Client: The target is a DNA-packaging protein, or possibly one domain of it: MAADTTTLTEKMRAALRISSTSEKITEEINDCIAACKMDLQDVGVKKLDETDALIIRAITLYCKAEFGYSDKSEQFWKSYECLKTHLSLSSEYTGGETPDSTDDEVNEEDIKNLFG

The starting binder is this nanobody: EVQLLESGGGEVQPGGSLRLSCAASGFDVSYSWMSWYRQAPGKQREWVSTIKISGRIYYAESVKGRFTISRDNAKNTLYLQMSSLRAEDTAVYYCARVGGFYGSSVEEGDADVWGQGTLVTVKP

Predicted complex (target, then binder):
Amino acid sequence: MAADTTTLTEKMRAALRISSTSEKITEEINDCIAACKMDLQDVGVKKLDETDALIIRAITLYCKAEFGYSDKSEQFWKSYECLKTHLSLSSEYTGGETPDSTDDEVNEEDIKNLFG
Amino acid sequence: EVQLLESGGGEVQPGGSLRLSCAASGFDVSYSWMSWYRQAPGKQREWVSTIKISGRIYYAESVKGRFTISRDNAKNTLYLQMSSLRAEDTAVYYCARVGGFYGSSVEEGDADVWGQGTLVTVKP
Repeated sequence: MAADTTTLTEKMRAALRISSTSEKITEEINDCIAACKMDLQDVGVKKLDETDALIIRAITLYCKAEFGYSDKSEQFWKSYECLKTHLSLSSEYTGGETPDSTDDEVNEEDIKNLFG
Repeated sequence: EVQLLESGGGEVQPGGSLRLSCAASGFDVSYSWMSWYRQAPGKQREWVSTIKISGRIYYAESVKGRFTISRDNAKNTLYLQMSSLRAEDTAVYYCARVGGFYGSSVEEGDADVWGQGTLVTVKP
């Protein structure tokens, strides 16, 4: 972790086996990363840490599906959808949106009750 | 066999609308980039729109706001809804499956399956 200075863009370039460093190709990779994050946000994923192993895997699968030839794109996309579903059902990745995670509201009432 | 069959072309007045259809067989449109291209008489074929596997959609600047690409995965069919048509939209429209993106722009993808094309004529 401390030794990994490779940007997510550089990780995706390597995973996609793209040698070009042109600005247009780099922009398309960055757009793909951003699109994946938006798709995860749309299903309630809030922990989008670019150093998190599962987030990196989700982005990698998404980008491989979107850049690859169709004989493997189906496998990558299905794997992405499976991981997305897993993340959307995980309180760690959704920020604990269960009834038990209303901390802001509970904290204020707890303070009032403590002094009251 | 992998095939793309376009339909819905025809003549229309300026400002009019048409909906093009592209029925796919031999593969699943939901796991491919699907694109529309067009070729006006005497001109090079140009990219019009792409829908990616994720459902993300891209348009050429010349058609943005007037054309809508969509797909119906259950019917394995790609659509192009065209509105506010202009004389410069006159072209043969082609449905295509893009076989590789290679990290280039959406408009530079390599189509590996083409339909026969459907003619759209916007009368002056």

Where do they meet?

Consultant: On a mostly helical surface. Binder Trp33, Lys52, Ile53 and Ser54 gather around target Glu66, and binder Tyr31 lies against target Glu74, Trp77 and Lys78. In the binder's CDR3 loop, Phe101 meets target Phe67, while Ser105 and Glu107 reach target Lys24. Numbering is sequential along each chain and follows no antibody scheme. All structures and binding outcomes here are computed predictions, not measurements.

Client: What happens with Y31R, S32L and F101L together?

Consultant: Predicted affinity is much lower, and the binder has no reliable placement. It gives up aromatic rings that face target Trp77 and Phe67, while its Ser32 only grazed the target. Losing the rings may be the cause, but the changes can't be separated.

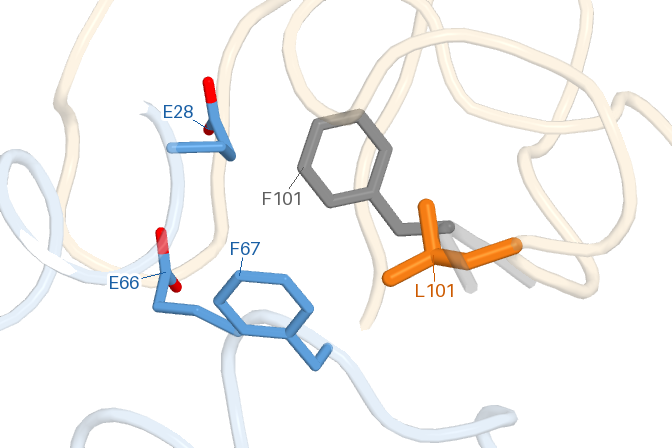
F101L overlaid on the parent's pose near target Glu28, Glu66 and Phe67, with the old side chain gray, the new one orange and target residues blue. The close-ups each come from a single predicted structure, whose polar contacts are dashed; the text follows the consensus of the predictions, so the two can differ.

Client: And Y31T, I53Y and D112E?

Consultant: That design is predicted to be strongly deleterious, again without a trustworthy pose. Binder Asp112 had no stable contact, so suspicion falls on Tyr31 and Ile53, which both rested on target Trp77.

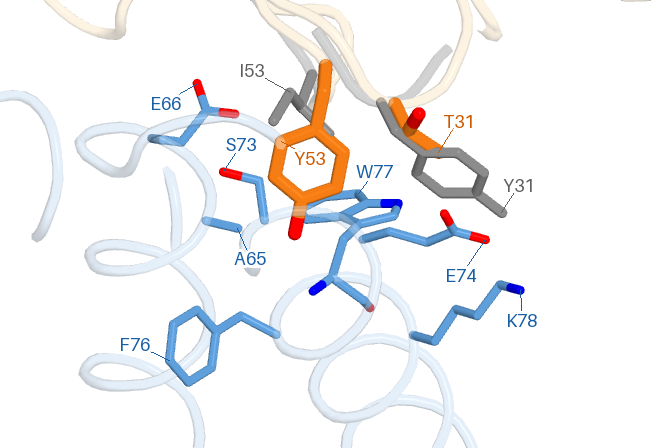
I53Y and Y31T overlaid on the parent's pose near target Glu66, Ser73, Glu74 and Trp77.

Client: What about G100F, in CDR3?

Consultant: It is predicted to be beneficial, and this design becomes the parent sequence. The glycine only brushed target Tyr69, whereas phenylalanine sits against target Ile18 and Phe67, probably burying hydrophobic surface. The binder shifts: its Trp33 gains a hydrogen bond to target Glu66 and its Arg56 a salt bridge to target Asp31, while contacts with target Lys24 and Lys78 go.

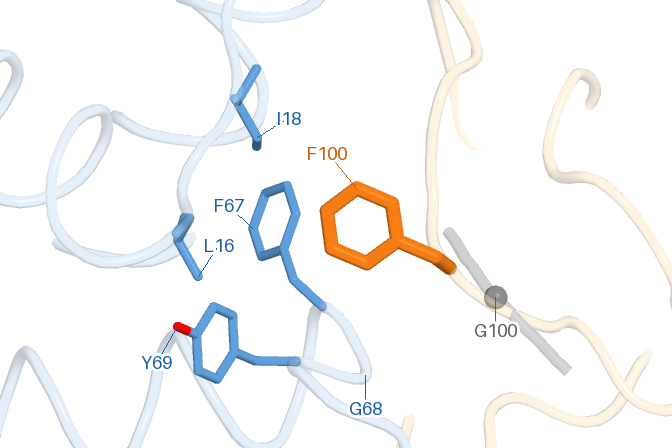
G100F with target Leu16, Ile18, Phe67 and Tyr69.

Client: How do S54L, F101H and S105N fare?

Consultant: Predicted affinity is lower. Binder Ser54 hydrogen-bonded to target Glu66 through both side chain and backbone, and leucine keeps only the backbone bond. Binder Tyr31 and Ile53 also leave target Trp77. Those losses may outweigh the new contacts from binder Asn105 to target Ser19 and Ser20. Binder position 101 has no lasting contact in either design.

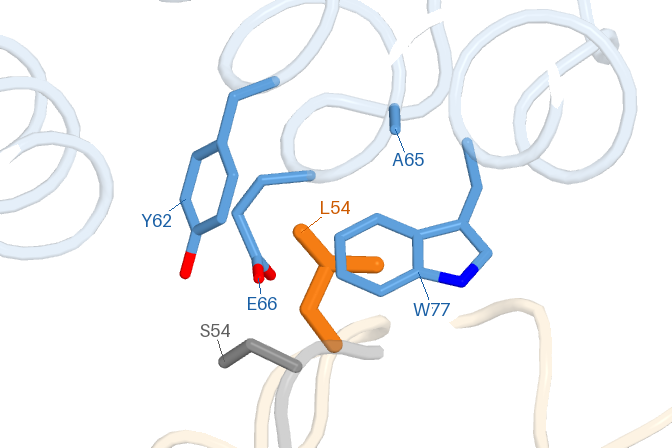
S54L with target Tyr62, Ala65, Glu66 and Trp77.

Client: What do K52R, Y58D and F101Y do?

Consultant: They are predicted to be highly deleterious, leaving no dependable pose. In the parent sequence, Lys52 forms a salt bridge with target Glu28, Tyr58 skims target Asp31, and Phe101 is unengaged. An aspartate near that target acid could be repelled, and arginine may fit poorly, but neither effect is isolated.

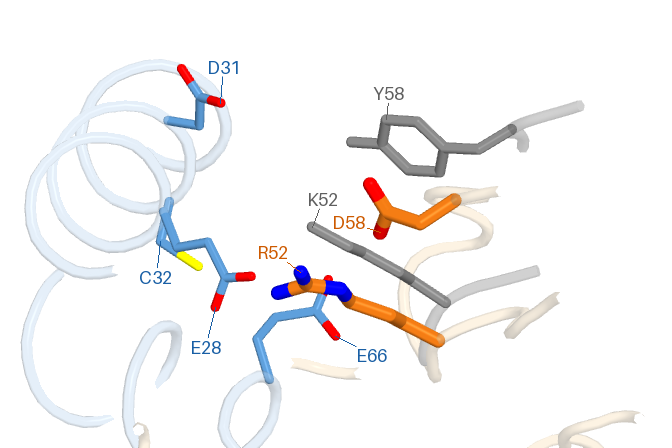
K52R and Y58D with target Glu28, Asp31, Cys32 and Glu66.

Client: And S104V alone?

Consultant: Predicted affinity is lower. This CDR3 serine had no regular contact, and valine only grazes target Ile25, so the contacts don't explain the drop.

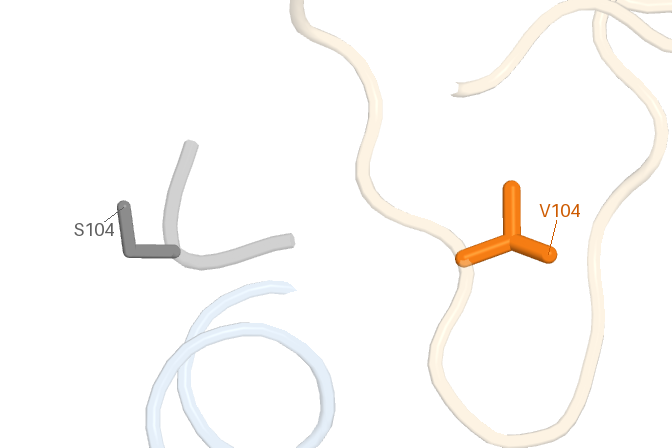
S104V, with the parent overlaid on the new pose.

Client: What about V106P, in the same loop?

Consultant: It is predicted to be deleterious. Valine lightly touched target Glu28, and proline has no steady partner. The pose moves, costing the Trp33 hydrogen bond to target Glu66 and the Arg56 salt bridge that the binder gained with G100F. Proline restricts the backbone, so it may reshape the loop.

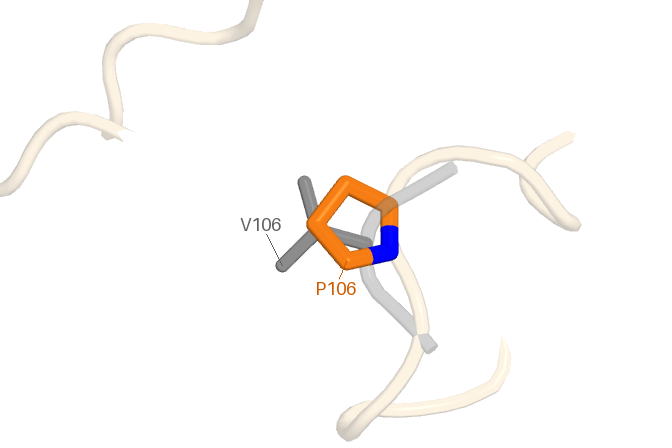
V106P, with the parent overlaid on the new pose.

Client: Suppose the changes are Y31N, I53V and R56K.

Consultant: Predicted affinity falls sharply, with no reliable pose. Binder Tyr31 and Ile53 both covered target Trp77, and binder Arg56 paired with target Asp31. Two of the changes are conservative, but all three shorten a contacting side chain, which may leave too little to hold the site.

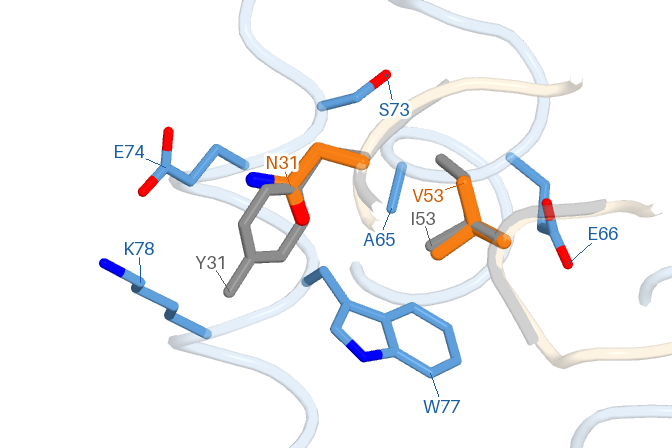
I53V and Y31N overlaid on the parent's pose near target Glu66, Glu74 and Trp77.

Client: What does Y31H do by itself?

Consultant: It is predicted to be strongly deleterious, and this change alone leaves the placement uncertain. Histidine is aromatic, but smaller and more polar than tyrosine, and probably covers target Glu74 and Trp77 less well.

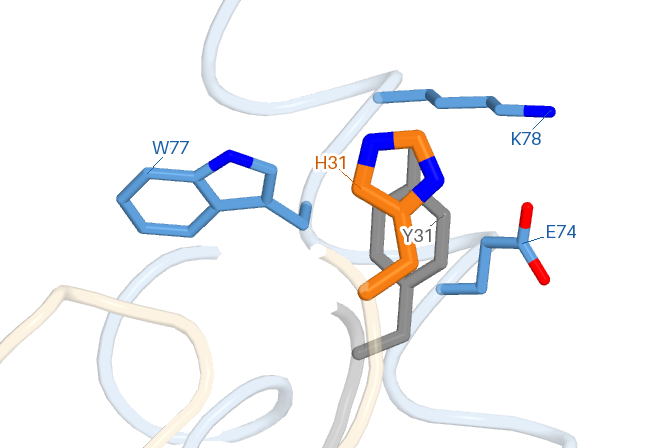
Y31H with target Glu74, Trp77 and Lys78.

Client: And I57T, in CDR2?

Consultant: Predicted affinity is higher, so I57T joins G100F in the parent sequence. Neither isoleucine nor threonine steadily touches the target, and binder Arg56 loses its salt bridge to target Asp31. The contacts don't account for this gain.

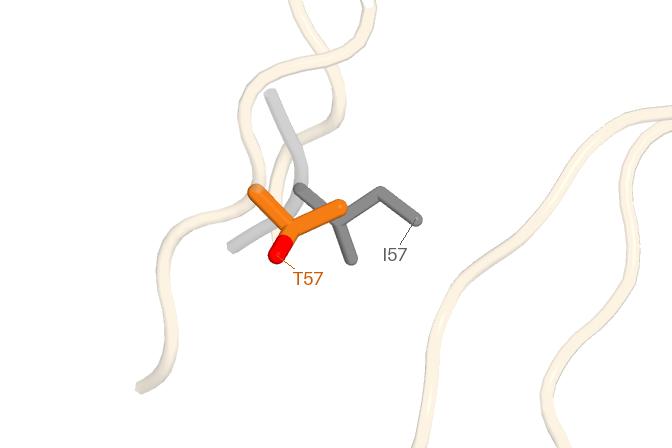
I57T, with no target residue near enough to draw.

Client: How about K52R, F101V and S105R?

Consultant: The combination is predicted to be highly deleterious. In the parent sequence, Lys52 now bridges target Glu28 and Asp31. Arginine keeps only the first bridge and leans on target Glu66. The binder shifts, its Tyr58 lets go of target Asp31, and its Trp33 loses a hydrogen bond to target Glu66. The new Val101 and Arg105 hardly reach the target, so they probably offer little compensation.

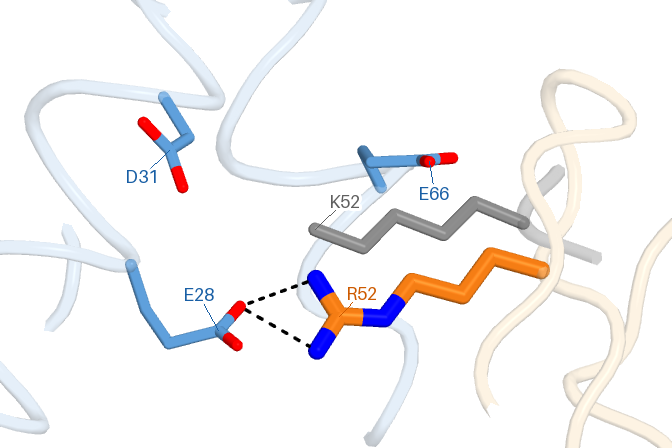
K52R with target Glu28, Asp31 and Glu66.

Client: What is the outcome for Y102D?

Consultant: Much lower predicted affinity. This CDR3 tyrosine rested on target Tyr69, and aspartate makes no lasting contact. The pose also changes, and binder Glu108 leaves target Lys24. A short, charged side chain is probably a poor substitute for ring-to-ring packing.

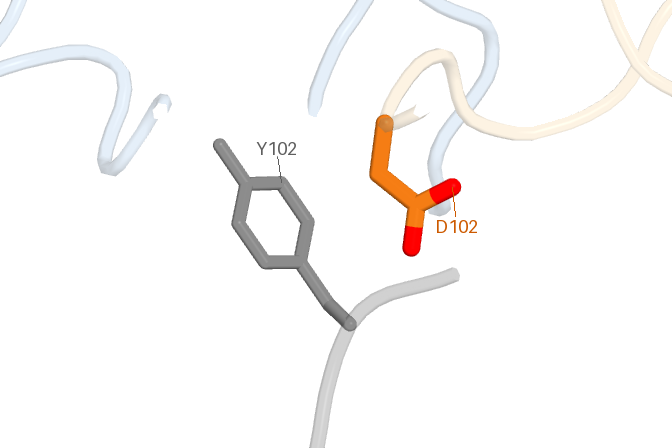
Y102D, with the parent overlaid on the new pose.

Client: And K52R on its own?

Consultant: It is predicted to be strongly deleterious. Arginine again keeps the bridge to target Glu28 but not Asp31, and as the pose shifts, binder Trp33 loses a hydrogen bond to target Glu66. The charge is unchanged, which suggests that the larger side chain fits badly among its present neighbors.

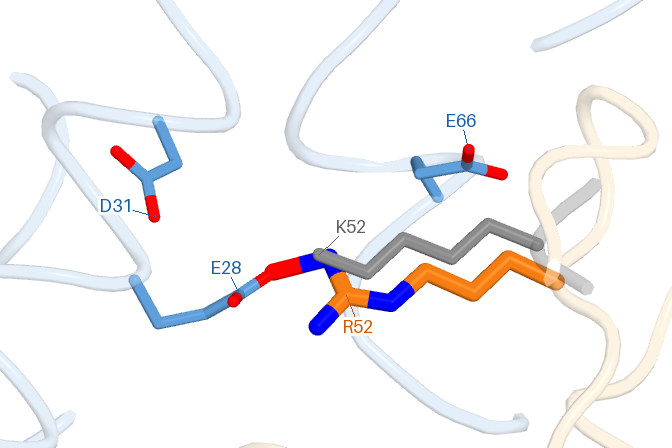
K52R beside target Glu28, Asp31 and Glu66.

Client: What about Y31D?

Consultant: Predicted affinity is far lower, and no convincing pose emerges. The change removes the ring lying on target Trp77 and could put a negative charge beside target Glu74. Since histidine also fares badly here, loss of the tyrosine's packing is the simpler inference.

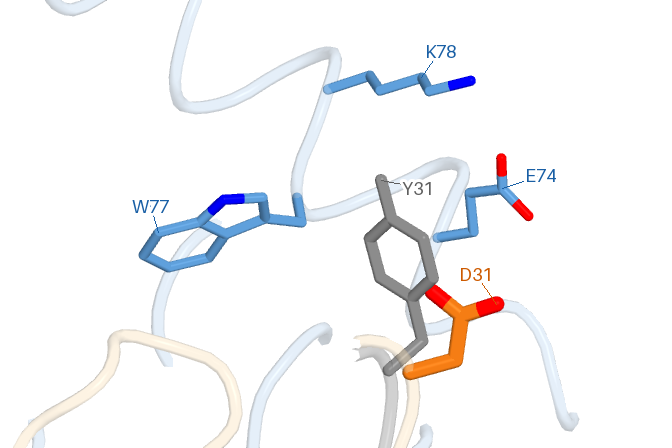
Y31D overlaid on the parent's pose near target Glu74, Trp77 and Lys78.

Client: How do S30A, K52R and Y102D do together?

Consultant: They are predicted to be very deleterious, as the latter two are separately. Binder position 30 has no steady contact either way. Binder Arg52 lacks the bridge to target Asp31, and Asp102 trades packing on target Tyr69 for a glancing touch of target Ile18. In the shifted pose, binder Trp33 loses its hydrogen bonds to target Glu66.

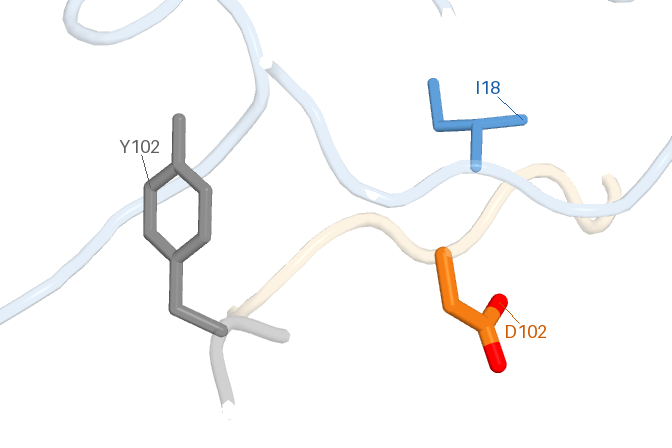
Y102D near target Ile18, with the parent overlaid on the new pose.

Client: And F101V alone?

Consultant: Predicted affinity drops steeply. Neither residue holds a steady contact with the target, so the contacts give no explanation. An effect on the shape of CDR3 is possible.

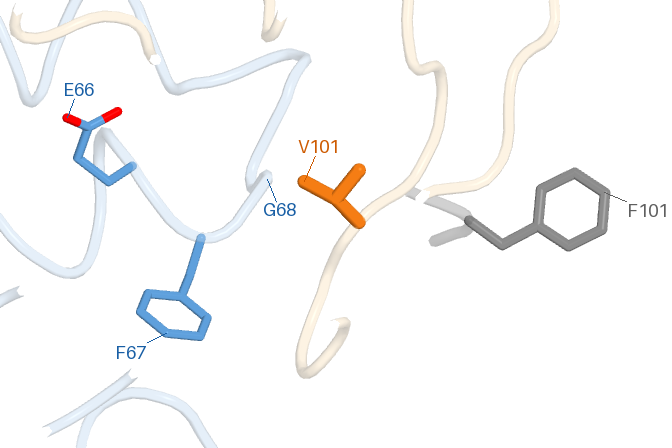
F101V near target Glu66, Phe67 and Gly68, with the parent overlaid on the new pose.

Client: What about W33S, K52R and F101V?

Consultant: Together they are predicted to be beneficial, and all three enter the parent sequence. Binder Ser33 gives up the tryptophan's packing but still hydrogen-bonds to the backbone of target Glu66. Binder Arg52 now bonds to that backbone too, lies against target Phe67 and keeps the bridge to target Glu28. In the shifted pose, the backbone of binder Val101 bonds to target Glu28, and binder Phe100 extends onto target Glu28 and Ile29.

K52R and F101V are each predicted to be strongly deleterious alone, so context matters. Removing the bulky tryptophan plausibly makes room for arginine and lets CDR3 settle closer, though no design isolates W33S.

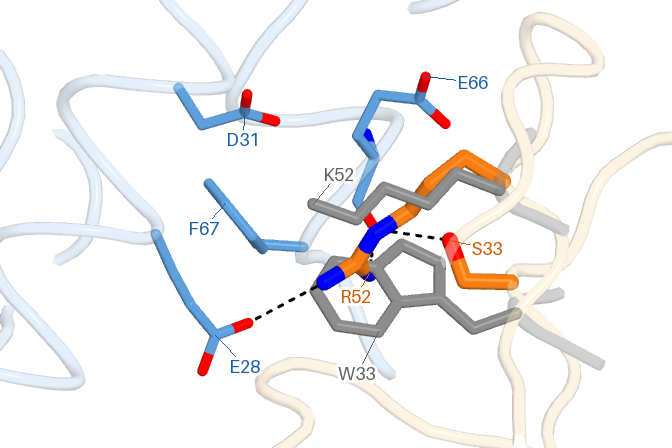
K52R and W33S with target Glu28, Asp31, Glu66 and Phe67.

Client: Which design is best overall?

Consultant: That one, carrying W33S, K52R, I57T, G100F and F101V. Its predicted affinity is much higher than the starting nanobody's, and its interface is modelled with confidence.

Its sequence is: EVQLLESGGGEVQPGGSLRLSCAASGFDVSYSSMSWYRQAPGKQREWVSTIRISGRTYYAESVKGRFTISRDNAKNTLYLQMSSLRAEDTAVYYCARVGFVYGSSVEEGDADVWGQGTLVTVKP

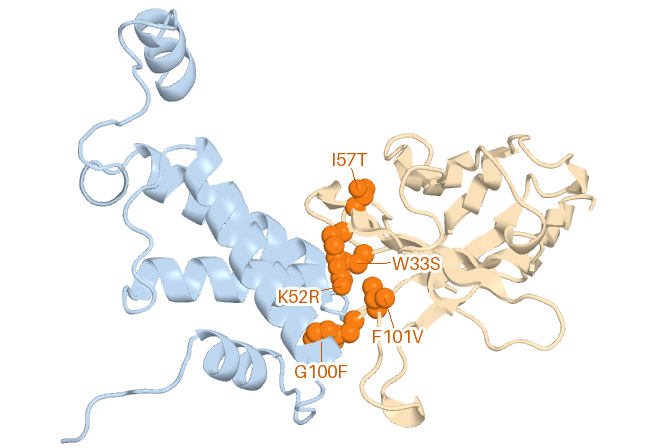
The whole final complex, with the target pale blue, the binder pale orange and side chains that differ from the start as orange spheres.

Client: So what does this target want from a binder?

Consultant: The predictions favor two hydrophobic anchors around a polar center. One anchor is binder Tyr31 with Ile53, covering target Trp77. The other is binder Phe100, a large ring against target Ile18, Ile25, Ile29 and Phe67.

Between them, the target's acids favor hydrogen-bond donors and a well-fitted positive charge. Small binder serines at 33 and 54 bond to target Glu66, binder Arg52 pairs with target Glu28, and binder Tyr58 bonds to target Asp31. The binder backbone at Val101 and Tyr102 also bonds to target Glu28, with that tyrosine resting on target Lys24. Threonine is favored at binder position 57, for no evident reason.

On the binder, the predictions argue against replacing Tyr31, and against aspartate at 102, valine at 104 or proline at 106. With Trp33 present they favor Lys52 and Phe101; arginine and valine there are favored only together and alongside the small Ser33.